A binder for this site on Tum1, a probable 3-mercaptopyruvate sulfurtransferase from Schizosaccharomyces pombe, faces a mixed chemical problem. Leucines, prolines and a tryptophan lie among lysines, arginines and glutamates. Covering nonpolar groups is generally favorable, but taking water away from a charge is costly unless a partner replaces it.

Target sequence: MFSVGKKISFILPIKGVLQKLKDNAQKTVLLDATWYLPTDTKNGKKEYLESRLPGAQYFDIDEAKDHKNPLPHMLPPADEFASYVGKLGIDRNTNVIIYDRKGFFSSPRVFWTFKVFGHEHVFLFPNAFNAWKTEGLELETGEPRTPKPVVYEGAKLNKDLVASFDDIVKVIESPDAAGVHIVDARAHERFLGNVPESRPGLASGHIPTSINIPFTETTAAGITAPKPEEDLEKVFSSHGLTDKSVPIITSCGSGVTASVLFAALKECGFKDVRVYDESWSGYGKRANEDSSLLATGP

Starting minibinder, 81 residues: DLTEVEKYIIMAYWLFELAREYLEEGKYDRALQLVNLALKWAHRAHELSKKYGHTDLAEEAKRMIEEIEKLRQEIEDAMQS

Nothing here is measured in a lab: every structure and outcome is computed. Each mutant carries swaps in the binder and is compared with the baseline, the best design so far.

## Mutant 1: M11L/E21Y

Should M11L/E21Y be considered a downgrade from the starting design?

Prediction: No, a lateral move, with both faring equally poorly. These swaps lie in helix 1, but neither design settles convincingly on the target, so there are no contacts to compare. The start remains the baseline.

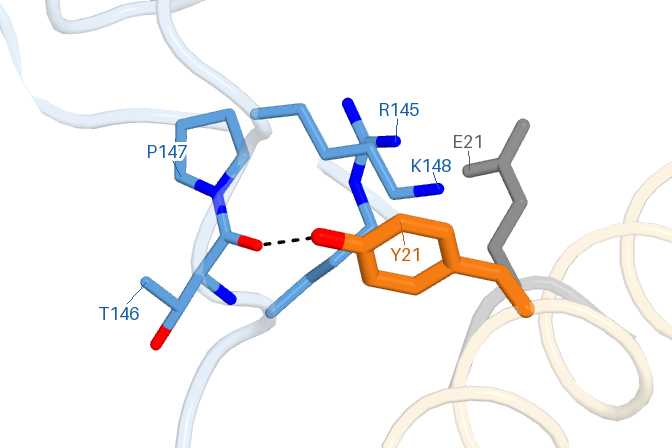
E21Y with target R145, T146, P147 and K148, showing the old side chain in gray, the new one in orange and target residues in blue. Throughout, dashed lines are the polar contacts of just the one model drawn; the text goes by what most predictions agree on, which may be fewer bonds.

## Mutant 2: M11Y/W41Y

Would you keep M11Y/W41Y or drop it?

Prediction: Keep it; modelled binding improves greatly. The binder now takes up a defined position. In helix 1, Y11 rests against target P54, W132 and L137 and hydrogen-bonds to the backbone of target E138. In helix 2, Y41 lies against target G136 and L137 and hydrogen-bonds to the target backbone at G136 and E138.

Tyrosine's ring and hydroxyl plausibly suit a nonpolar patch edged by exposed backbone, though neither swap can be credited alone. Both enter the baseline.

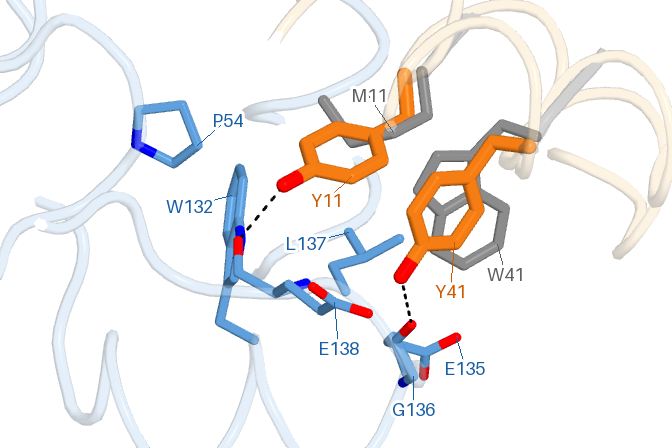
M11Y/W41Y with target P54, W132, G136, L137 and E138.

## Mutant 3: E6W/Y11M

Is E6W/Y11M expected to strengthen or weaken binding?

Prediction: It is expected to weaken it. In helix 1, W6 reaches target K22, where E6 had no lasting partner. M11 keeps target W132 and L137 and trades target P54 for L18, but cannot supply the tyrosine's hydrogen bond. Binder D1 also loses its salt bridge to target K15. Either swap could be responsible, and the baseline stands.

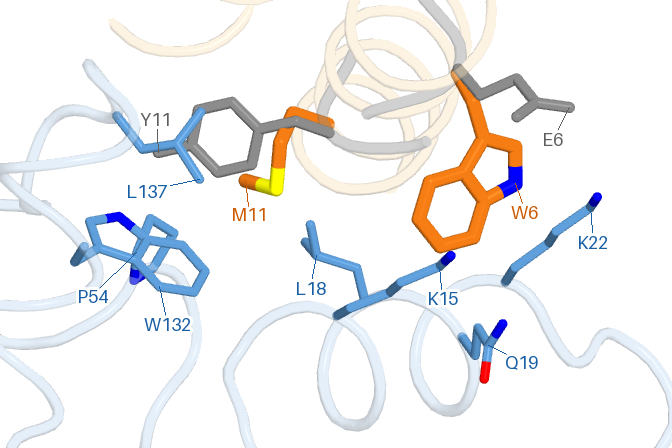
E6W/Y11M with target L18, K22, P54, W132 and L137.

## Mutant 4: Y11M/L15M

Is Y11M/L15M a step down from the baseline?

Prediction: No, a large step up. M11 again gives up the hydrogen bond and nestles against target L18, W132 and L137, a nonpolar group that may suit its flexible chain. One helical turn along, M15 touches target P54 as L15 did, and binder Y13 gains a hydrogen bond to target N24.

Mutant 3 shares Y11M, so the contrast suggests that E6W hurts, L15M helps, or both. Y11M/L15M is carried forward.

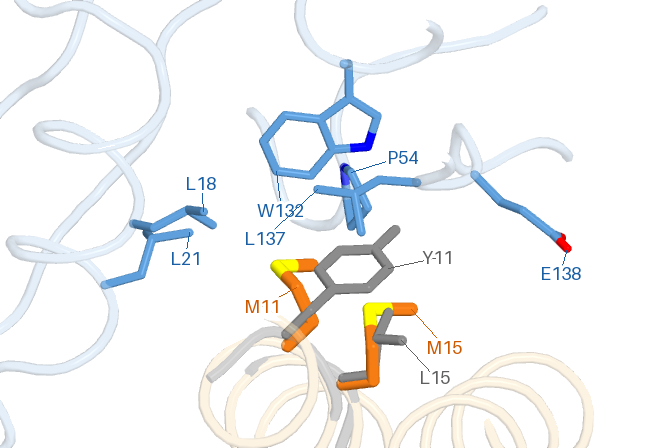
Y11M/L15M with target L18, P54, W132 and L137.

## Mutant 5: K7M/M15L

Is K7M/M15L worth keeping?

Prediction: Either way; computed binding hardly shifts. In helix 1, K7 lies along target L18 and E135, making a salt bridge and a backbone hydrogen bond with the latter. M7 forfeits both polar links but adds contact with target L137, which may compensate. L15 still meets target P54. The baseline is unchanged.

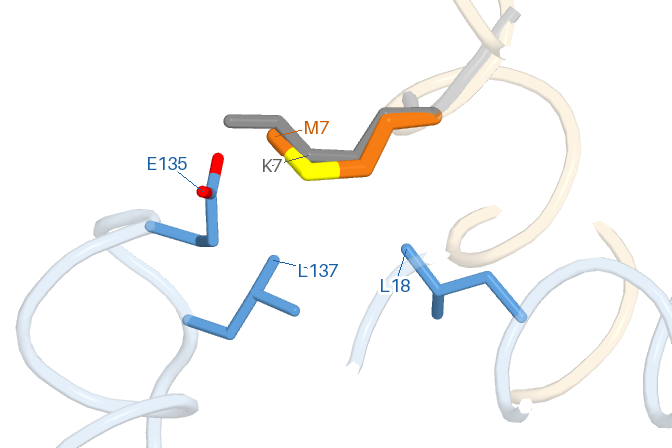
K7M with target L18, E135 and L137.

## Mutant 6: K7R/M15L

Does K7R/M15L raise or lower predicted affinity?

Prediction: It lowers it sharply. R7 retains contact with target L18 and the salt bridge to target E135, losing the backbone hydrogen bond, while L15 stays on target P54.

Only position 7 differs from mutant 5, which implicates arginine. Yet methionine lacks that hydrogen bond too, so the contacts do not explain the drop. Neither swap is kept.

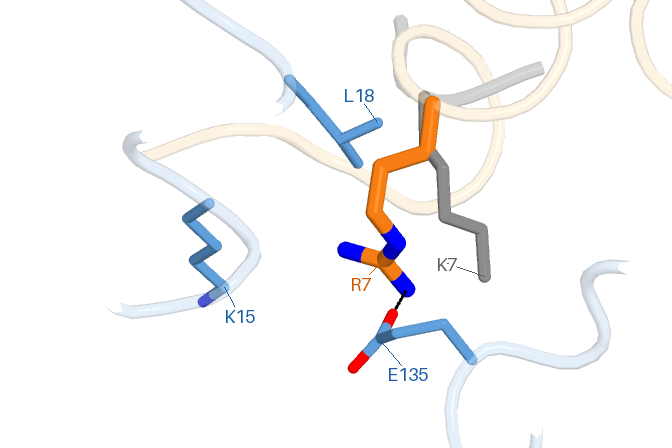
K7R with target K15, L18 and E135.

## Mutant 7: Q33E/L34M

Should we count Q33E/L34M as a downgrade?

Prediction: No, an upgrade. In helix 2, L34 only grazes target E140, whereas M34 settles against it, perhaps through its longer reach. Q33 brushes target T141, and E33 has no regular partner. The added packing is a plausible cause, but the swaps are not tested separately. Both join the baseline.

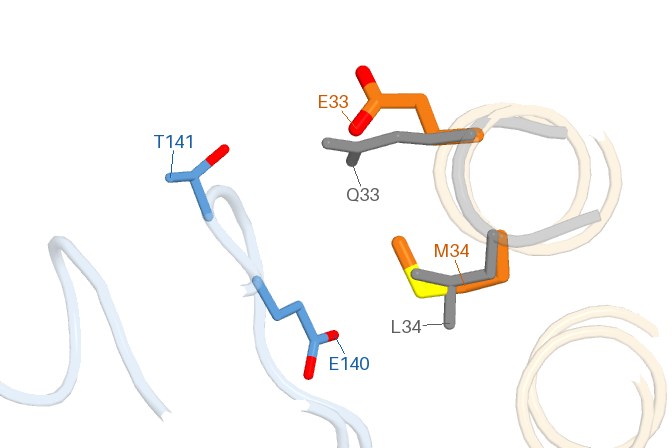
Q33E/L34M with target E140 and T141.

## Mutant 8: M11F/Y22H/E24D/E25W/K27E

Would you adopt M11F/Y22H/E24D/E25W/K27E or drop it?

Prediction: Drop it; modelled binding suffers badly. Late in helix 1, Y22 hydrogen-bonds to target E140 and the target backbone at E143 and R145, while H22 merely leans on R145. W25 finds new packing but loses E25's hydrogen bond to the backbone of target T146. In the binder's loop, K27E removes a salt bridge to target E143.

F11 exchanges target L18 for P54, and D24 preserves the salt bridge to target K148. The thinner polar network probably matters, though no single swap can be blamed.

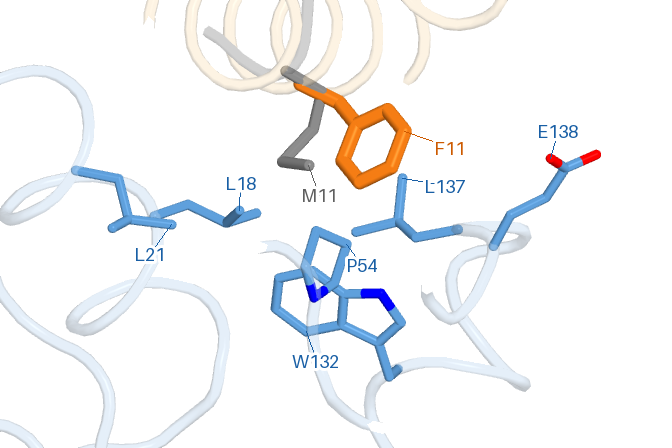
M11F with target L18, P54, W132 and L137.

## Mutant 9: I10E/M11V/M15L/K27V/M34H

Is I10E/M11V/M15L/K27V/M34H predicted to tighten or loosen binding?

Prediction: To loosen it greatly. The binder no longer has a reliable placement, so only the old contacts offer clues. I10E puts a charge where helix 1 met target L18, L21 and K22. M11V shortens a side chain that reached target W132, and K27V removes a charged partner for target E143. Any of the five swaps may contribute, and none is retained.

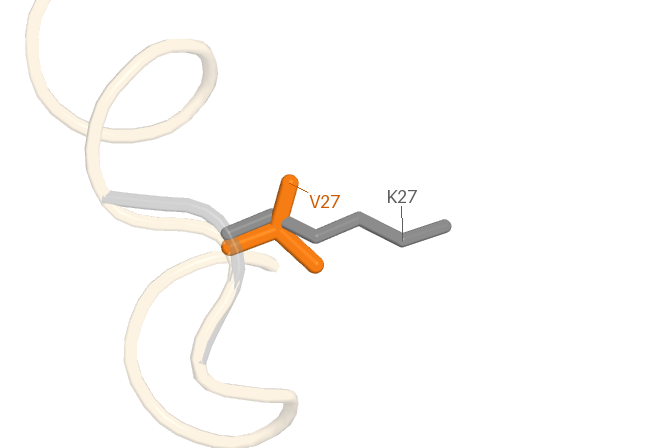
K27V, with the old binder laid onto the new pose and no target residue near enough to draw.

## Mutant 10: M15I/E17Y/V35I/M64L/R72L

Does M15I/E17Y/V35I/M64L/R72L set the design back?

Prediction: No, it improves it. In helix 1, I15 keeps the contact with target P54, and Y17 lays its ring against target Q26, where E17 had no steady contact. Binder E25 also gains a salt bridge to target R145.

Position 35 in helix 2 and positions 64 and 72 in helix 3 make no lasting target contact before or after, so any effect of theirs is presumably indirect. All five swaps pass into the baseline together.

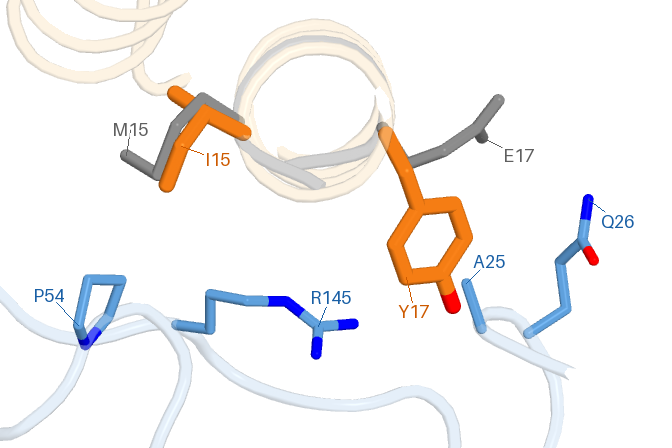
M15I/E17Y with target A25, Q26, P54 and R145.

## Mutant 11: L2D/W14L/E21W

Should L2D/W14L/E21W stay or go?

Prediction: It should go; computed binding is far weaker. In the baseline, L2 in the opening loop touches target L18. In helix 1, W14 covers target L21 and A25 and hydrogen-bonds to the backbone of target P54, while E21 pairs with target R145.

The mutant finds no dependable position. Added charge at 2, a missing indole at 14 and a missing charge at 21 are all possible reasons.

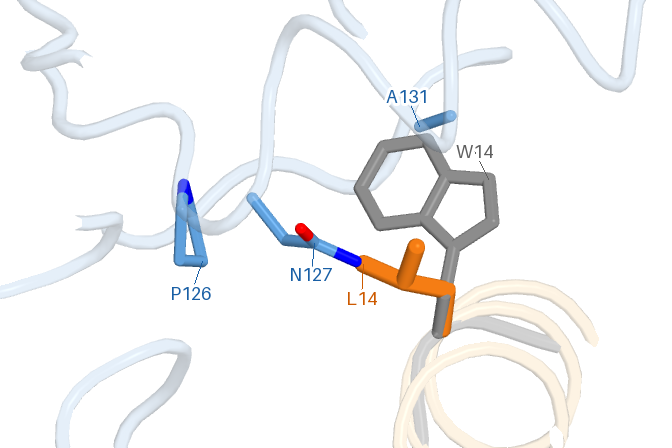
W14L, with the old binder laid onto the new pose, beside target P126, N127 and A131.

## Mutant 12: Y13L/Y17L

Should we expect stronger or weaker binding from Y13L/Y17L?

Prediction: Neither; it stays about the same. Position 13 in helix 1 has no persistent target contact in either design. L17 only skims target A25 and Q26, giving up the tyrosine's closer fit against Q26. Both rings appear dispensable, but the baseline stays.

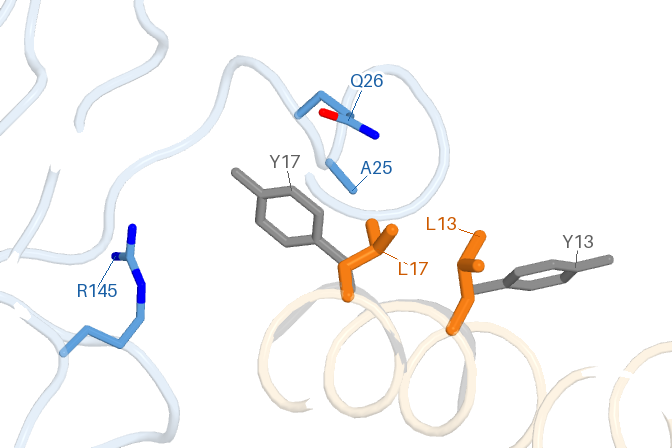
Y13L/Y17L with target A25, Q26 and R145.

## Mutant 13: L18F

Is L18F a downgrade from the baseline?

Prediction: No, essentially a sideways move. Binder L18, in helix 1, sits against target P54 and G55, while F18 meets target G55 and R145. Binder E25 loses its salt bridge to target R145 but gains a hydrogen bond to target T146. The larger side chain seems to redistribute contacts without net benefit, and leucine remains.

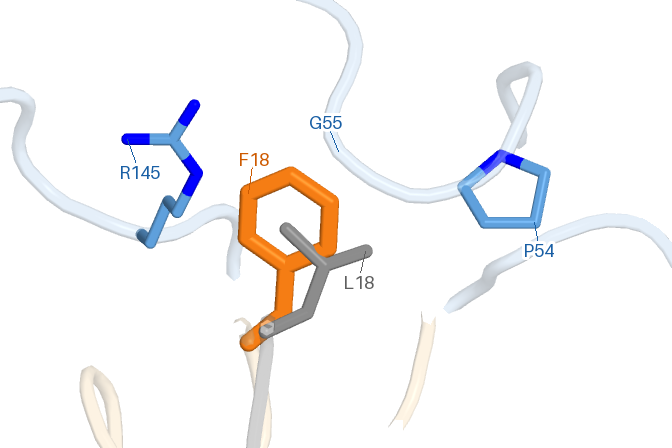
L18F with target P54, G55 and R145.

## Mutant 14: Y17L

Would you take Y17L alone or leave it?

Prediction: Either way; expected binding barely moves. L17 rests on target A25 in place of Q26, and binder E25 loses its salt bridge to target R145. As mutant 12 suggests, neither the ring nor that bridge seems essential. The baseline holds.

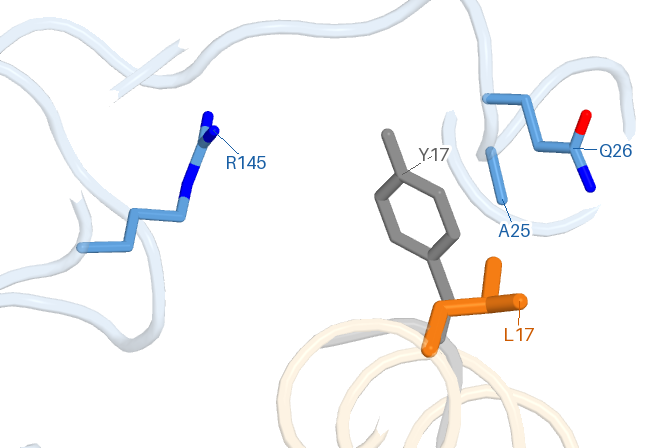
Y17L with target A25, Q26 and R145.

## What the target wants

The best design is mutant 10, which has a confidently modelled interface and is predicted to bind far better than the start. It carries L15I/E17Y/Q33E/L34M/V35I/W41Y/M64L/R72L, with position 11 back at methionine.

Final sequence: DLTEVEKYIIMAYWIFYLAREYLEEGKYDRALEMINLALKYAHRAHELSKKYGHTDLAEEAKRLIEEIEKLLQEIEDAMQS

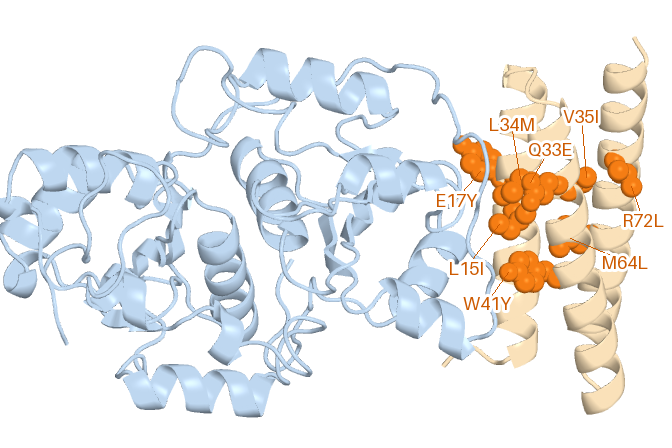
The final complex, with the target in pale blue, the binder in pale orange and side chains that differ from the start as orange spheres.

The predictions favor a nonpolar face on helix 1. Binder I10, M11, W14, I15 and L18 together cover target L18, L21, P54, W132 and L137, with W14 adding a backbone hydrogen bond. On helix 2, they favor tyrosine at 41 beside target L137 and E138, and methionine at 34 against target E140, although neither is tested alone.

Along the target loop from E140 to K148, they favor hydrogen bonds and complementary charges: tyrosine at binder position 22, acidic residues at 21, 24 and 25, and lysine at 27.

There is latitude for leucine at binder positions 13 and 17, phenylalanine at 18 and, alongside M15L, methionine in place of K7. The predictions argue against arginine at 7, and against combinations that put charge into the nonpolar contacts, shrink M11 or W14, or strip the target loop of its polar partners.